Researcher: The target is an acyl-ACP thioesterase-like C-terminal domain-containing protein from an unclassified Akkermansia, possibly just one domain of it.

Target sequence: MKNLQPEVREWTAERRDMDSNRHINNAAYLVWALESLPEAWQEEHALIGIHLHFRKESHAGEQMKSLLFRQENLTCHHIMQGDELRAEAVLEWDV

Starting nanobody, numbered sequentially along the chain: EVQLVESGGGVVQPGGSLRLSCVASRINFDDTTMAWYRQTPGNQRDWLATISILGYSFYADSVKGRFTVSRDNAKNTVYLQMNSLRPEDTALYYCRDDSDGYWGQGTLVTVSS

This is the structural model for those sequences.
């Protein structure tokens, strides 16, 4: 058995993630990326680099999905609503 | 409107190489993650490789070390270099705009001894 697709996690964007402009706070995308990782990952590895690309705003109540790609010392997180990419986070880890 | 056109498929012997191209039009390519998938008859499309907006590459275990994804944003093109091809790699190969969910039409790769 092998993983034929990236790991997927789903959640609903919440009001506590909003900024004063009623949009999901950009910092929330990093938190969401970190939460998509196995709990043991952060115990075993230190985060040493963060690269964020914001494409399109998200709002409370939207159904979000995270696609996780892993290779070597990098994790790539695609934060989606439906088939639309809202943000990409590429995290670099001290492995 | 949006078009993704794959090319470079064909018939090749086991152990051979092919380079696939996918040219995108009417998308903001610099703001787009691109991926390659393949499909055999009767099966779902399998993810193979992704090249992120920032240019990082990620691969399925089945092709790691044999396939390389790359992009040329000036040409709105993503590539898949396929080396050490095996009969099991015979499939219809698709590129996908993973940022907006658009698929190409596919290009056929046949690996035959």
């Amino acid at each position: 058995m092998k993983n034929l697709q990236p790991e997927v996690r789903e959640w609903t964007a919440e009001r506590r993630d909003m900024d004063s402009n009623r949009h999901i706070n950009n910092a929330a995308y990093l938190v969401w990326a970190l939460e998509s990782l196995p709990e043991a990952w952060q115990e075993e590895h230190a985060l040493i680099g963060i690269h964020l690309h914001f494409r399109k705003e998200s709002h409370a109540g939207e159904q979000m999905k995270s696609l996780l790609f892993r290779q070597e010392n990098l994790t790539c997180h695609h934060i989606m609503q439906g088939d639309e990419l809202r943000a990409e986070a590429v995290l670099e880890w001290d492995v | 409107e949006v078009q993704l056109v794959e090319s470079g498929g064909g018939v090749v012997q086991p152990g051979g190489s092919l380079r696939l191209s996918c040219v995108a039009s009417r998308i903001n390519f610099d703001d787009t993650t691109m991926a390659w998938y393949r499909q055999t008859p009767g099966n779902q499309r399998d993810w193979l490789a992704t090249i992120s907006i920032l240019g990082y590459s990620f691969y399925a275990d089945s092709v790691k070390g044999r396939f390389t994804v790359s992009r040329d944003n000036a040409k709105n093109t993503v590539y898949l270099q396929m080396n050490s091809l095996r009969p099991e790699d015979t499939a219809l190969y698709y590129c996908r705009d993973d940022s907006d969910g658009y698929w190409g039409q596919g290009t056929l790769v046949t690996v035959s001894s």

Where is the site?

Modeller: Mostly on target strands, from H51 and H53 through F69 and H78 to E88 and V90, with loop residues including R55 and D83. Every structure and every gain, loss or tie is computed, not measured. Each candidate is compared with the template, the best design so far.

Researcher: Take S52G and L54T in CDR2. S52 grazes target C76 and E88; L54 rests against target H51, its backbone hydrogen-bonding to E88.

Modeller: Expected binding is about unchanged, so the template stays. T54 trades the H51 packing for another hydrogen bond to E88, perhaps an even exchange.

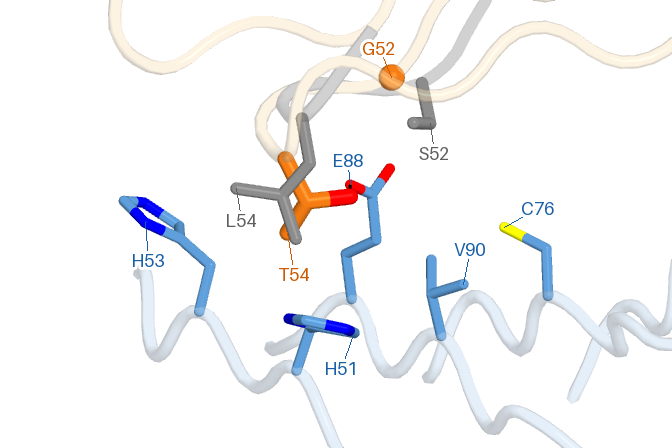
S52G and L54T near target H51 and E88, with old side chains gray, new ones orange and target residues blue. In every panel, a dashed line is a polar contact in that particular model; a bond that most other predictions lack is treated as absent in the text.

Researcher: What about D98Q and S99Y in CDR3? D98 brushes target M80, D83 and L85. S99 lies against target R55 and L85, with backbone hydrogen bonds to both.

Modeller: This candidate is expected to be a much weaker binder. No reliable pose emerges; tyrosine may be too bulky for serine's place.

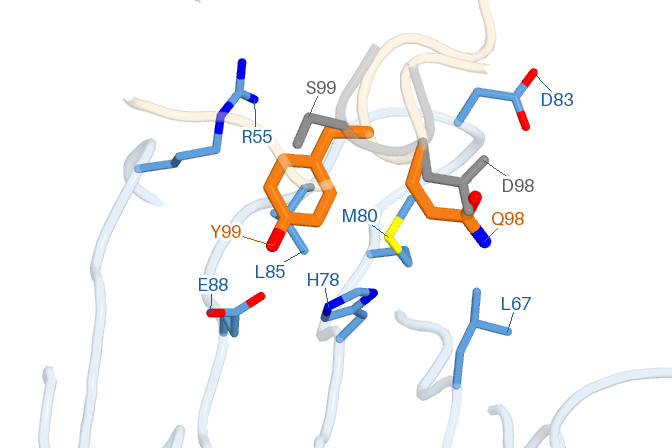
D98Q and S99Y overlaid on the template's pose, near target R55 and L85.

Researcher: And D98T with G101A? Both CDR3 residues lightly touch target D83.

Modeller: A weaker binder is expected. A101 presses against D83, and binder R96 loses its salt bridge there, possibly crowded by the added methyl.

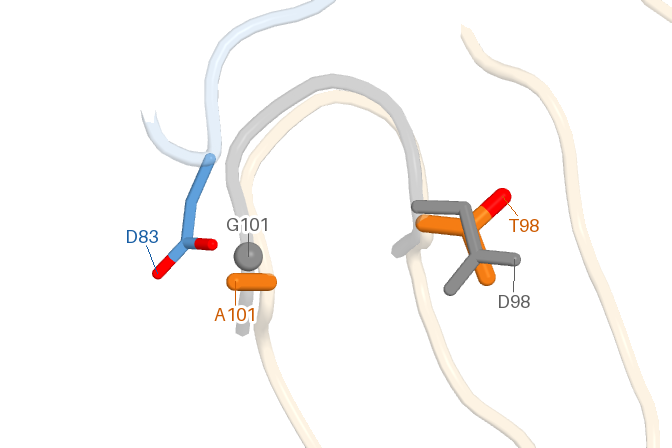
D98T and G101A beside target D83.

Researcher: Consider I53W and L54R. I53 sits against target H53 and E88, L54 against H51, and both backbones bond to E88.

Modeller: We expect a far weaker binder, and its placement is uncertain. These larger side chains may not fit against the strands.

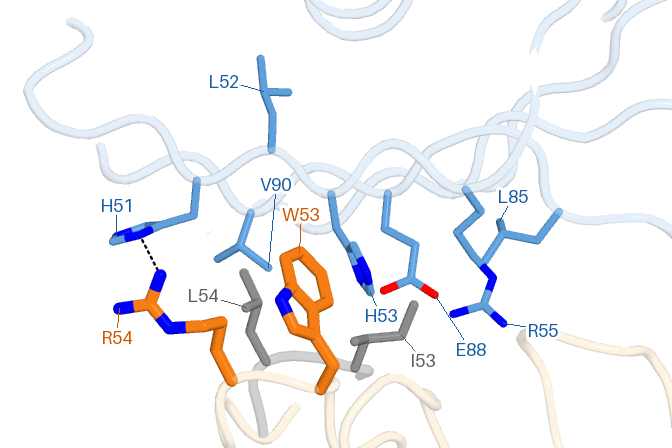
I53W and L54R near target H51, H53 and E88.

Researcher: How about Y59F and D98E? In CDR2, Y59's backbone bonds to target Q71; D98 skims target M80, D83 and L85.

Modeller: The pair is expected to make a weaker binder. The Q71 bond goes, while binder S52 gains one to target E88. These contacts don't clearly explain the decline.

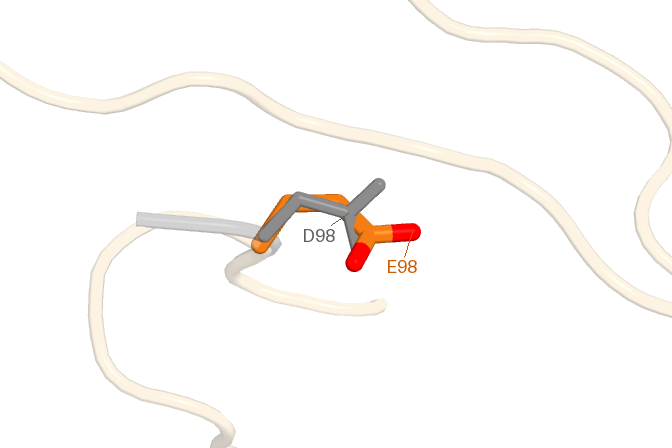
D98E, with no target residue close enough to draw.

Researcher: Now Y56G and F58L in CDR2. Y56 covers target L74 and V90, and F58 covers F69, R70, Q71 and C76.

Modeller: Expect a much weaker binder, with no dependable pose. Removing both rings probably leaves this largely hydrophobic patch poorly covered.

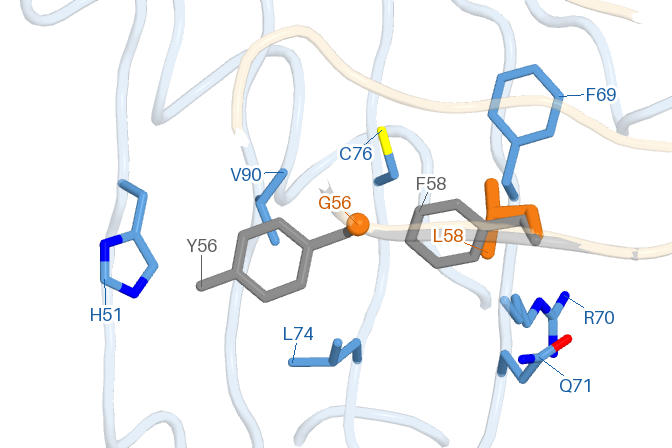
Y56G and F58L overlaid on the template's pose, near target F69, L74 and V90.

Researcher: What of R96Y and G101T? In CDR3, R96 forms a salt bridge with target D83, which G101 grazes.

Modeller: It is expected to be a weaker binder. Neither replacement keeps steady contact, and the nanobody shifts, losing binder D31's salt bridge to target R55 and some packing on target F69. The R96 charge may help hold the pose.

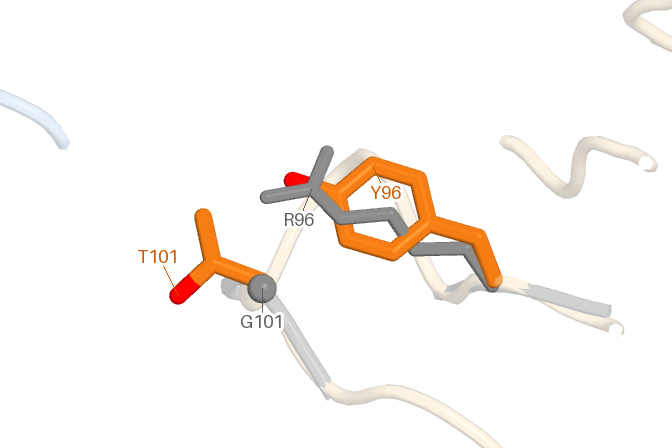
R96Y and G101T, with the old binder overlaid on the new pose and no target residue drawn.

Researcher: Suppose R96S comes with S99D, changing the residues that meet target D83, R55 and L85?

Modeller: That gives an expected weaker binder. The nanobody moves toward the target's N-terminus, and D99 only brushes target K2 and R55. Swapping a positive charge for a negative one probably suits the acidic surroundings poorly.

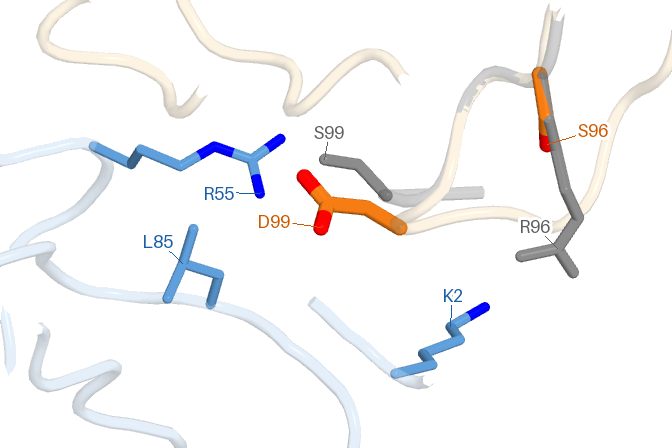
R96S and S99D near target K2, R55 and L85, with the old binder overlaid on the new pose.

Researcher: Take Y56W and S99T. Y56 lies on target L74 and V90, S99 on target R55 and L85.

Modeller: The expectation is a weaker binder. W56 also reaches target H51, but T99 loses the backbone bond to R55, and binder D100 loses its R55 salt bridge. Even an extra methyl may disturb CDR3.

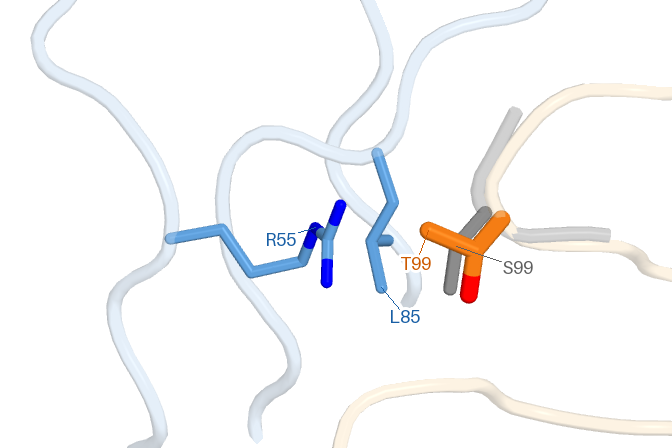
S99T beside target R55 and L85.

Researcher: And S99D with D100E? S99 meets target R55 and L85; D100 pairs with R55 but sits near the like charge of target E84.

Modeller: A far weaker binder is expected, and no trustworthy pose appears. Extra negative charge near target D83 and E84 could be repelled.

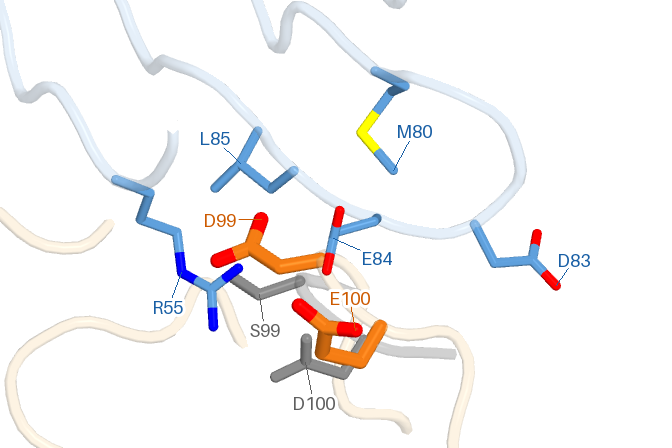
S99D and D100E overlaid on the template's pose, near target R55, D83 and E84.

Researcher: What about T50V and S99K? T50, in CDR2, leans on target F69, and S99 on target R55 and L85.

Modeller: This is expected to be a much weaker binder, with no convincing placement. Lysine may be too long, and repelled by R55, though the valine could contribute.

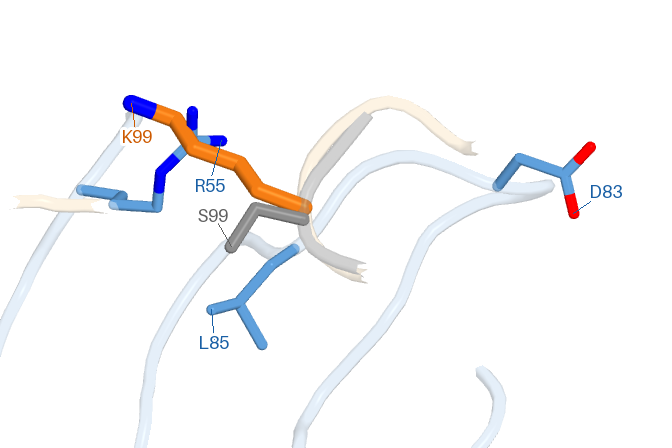
S99K overlaid on the template's pose, near target R55, D83 and L85.

Researcher: Consider L54E and Y56F. L54 contacts target H51 and E88, and Y56 target L74 and V90.

Modeller: The candidate is expected to be a stronger binder and becomes the template. F56 keeps its packing and adds H51, while E54 only grazes H51 and E88. A ring without the hydroxyl may suit this patch, but neither mutation is isolated.

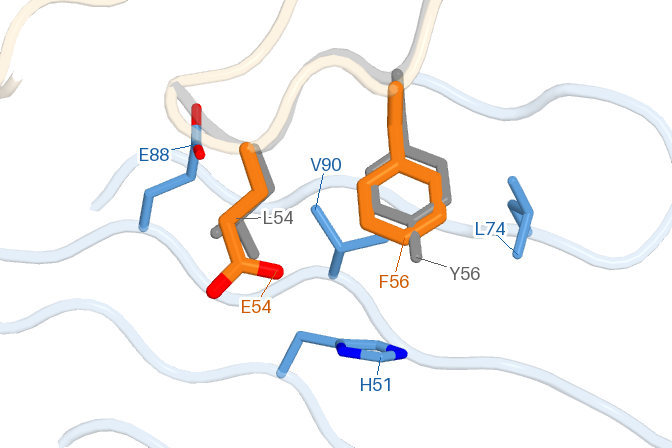
L54E and Y56F near target H51, L74, E88 and V90.

Researcher: How do T33Q and D100H fare? T33, in CDR1, rests on target H78; D100 pairs with target R55, near E84.

Modeller: We expect a far weaker binder. Q33 adds a hydrogen bond to H78, but H100 has no stable contact and the pose shifts. The longer glutamine or the lost charge could be responsible.

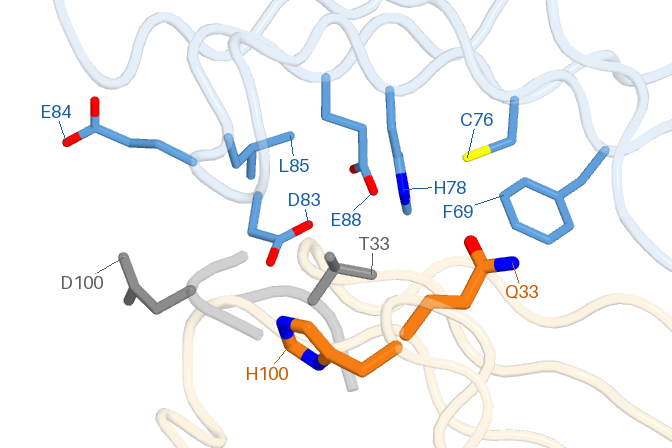
T33Q and D100H near target H78, E84 and L85.

Researcher: And T33P with D98S? T33 meets target H78; D98 brushes target M80, D83 and L85.

Modeller: A stronger binder is expected, making this the template. P33 nestles against target H78, L85 and E88, S98 touches only lightly, and binder S99's side chain now hydrogen-bonds to target R55. Proline's compact ring may fill the space better, though serine could share the credit.

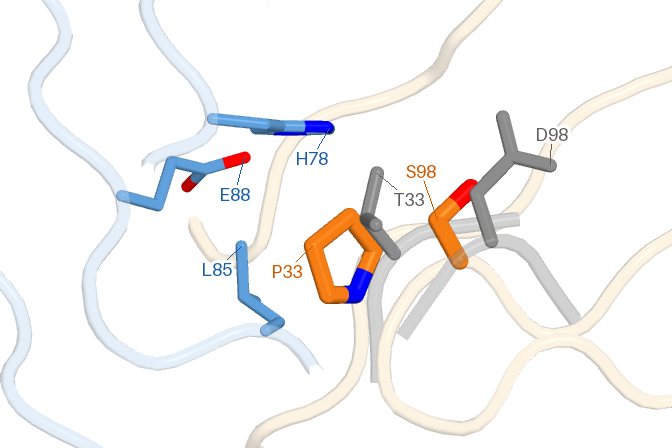
T33P and D98S near target H78, L85 and E88.

Researcher: What of T50S and G101Q? T50 lies against target F69, and G101 skims target D83.

Modeller: Together they are expected to make a weaker binder. S50 hardly reaches F69, and Q101 presses on D83 as the binder's R96 salt bridge disappears. That echoes A101, suggesting crowding.

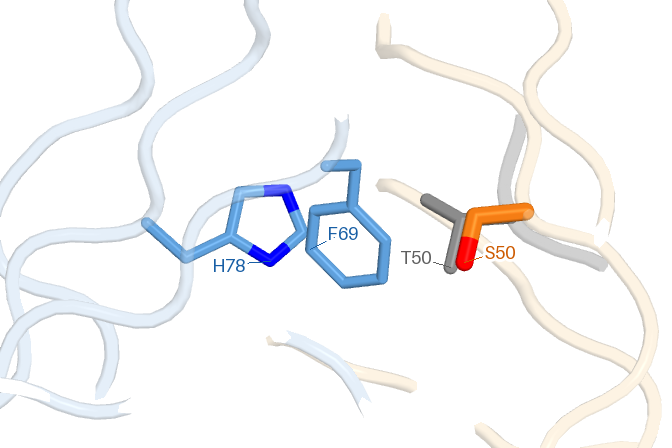
T50S beside target F69 and H78.

Researcher: Take N28R and T32N in CDR1, where both original residues graze target R55.

Modeller: It is expected to be an equally strong binder, more or less, so the template stands. N32 hydrogen-bonds to R55 and R28 makes no lasting contact; these positions seem peripheral.

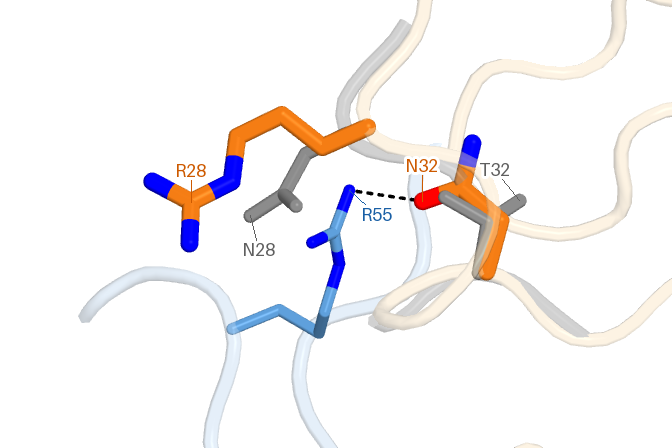
N28R and T32N near target R55.

Researcher: Which design is best overall?

Modeller: The one carrying T33P, L54E, Y56F and D98S, expected to be a far stronger binder than the start. In its confidently predicted interface, E54 now hydrogen-bonds to target H51 and H53, and D100 no longer pairs with target R55.

Final sequence: EVQLVESGGGVVQPGGSLRLSCVASRINFDDTPMAWYRQTPGNQRDWLATISIEGFSFYADSVKGRFTVSRDNAKNTVYLQMNSLRPEDTALYYCRDSSDGYWGQGTLVTVSS

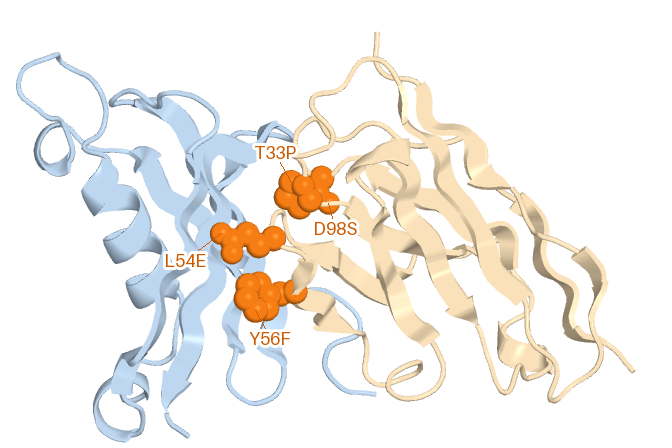
The whole final complex, target pale blue and binder pale orange, with side chains that differ from the start as orange spheres.

Researcher: What does this target want from a binder?

Modeller: The mutations come in pairs, so single-position lessons are inferences. The predictions favor aromatic F56 and F58 over the target's F69, L74 and V90 patch, supported by binder W47 and T50. They favor compact P33 against target H78 and L85, I53 against target H53 and E88, and polar E54 by the target histidines. Binder D31 and R96 supply charges opposite target R55 and D83, while small serines at 98 and 99 and glycine at 101 suit CDR3. Avoid enlarging binder positions 99 or 101, putting bulky residues at 53 and 54 together, stripping the rings from 56 and 58, removing R96, or adding negative charge near target D83 and E84.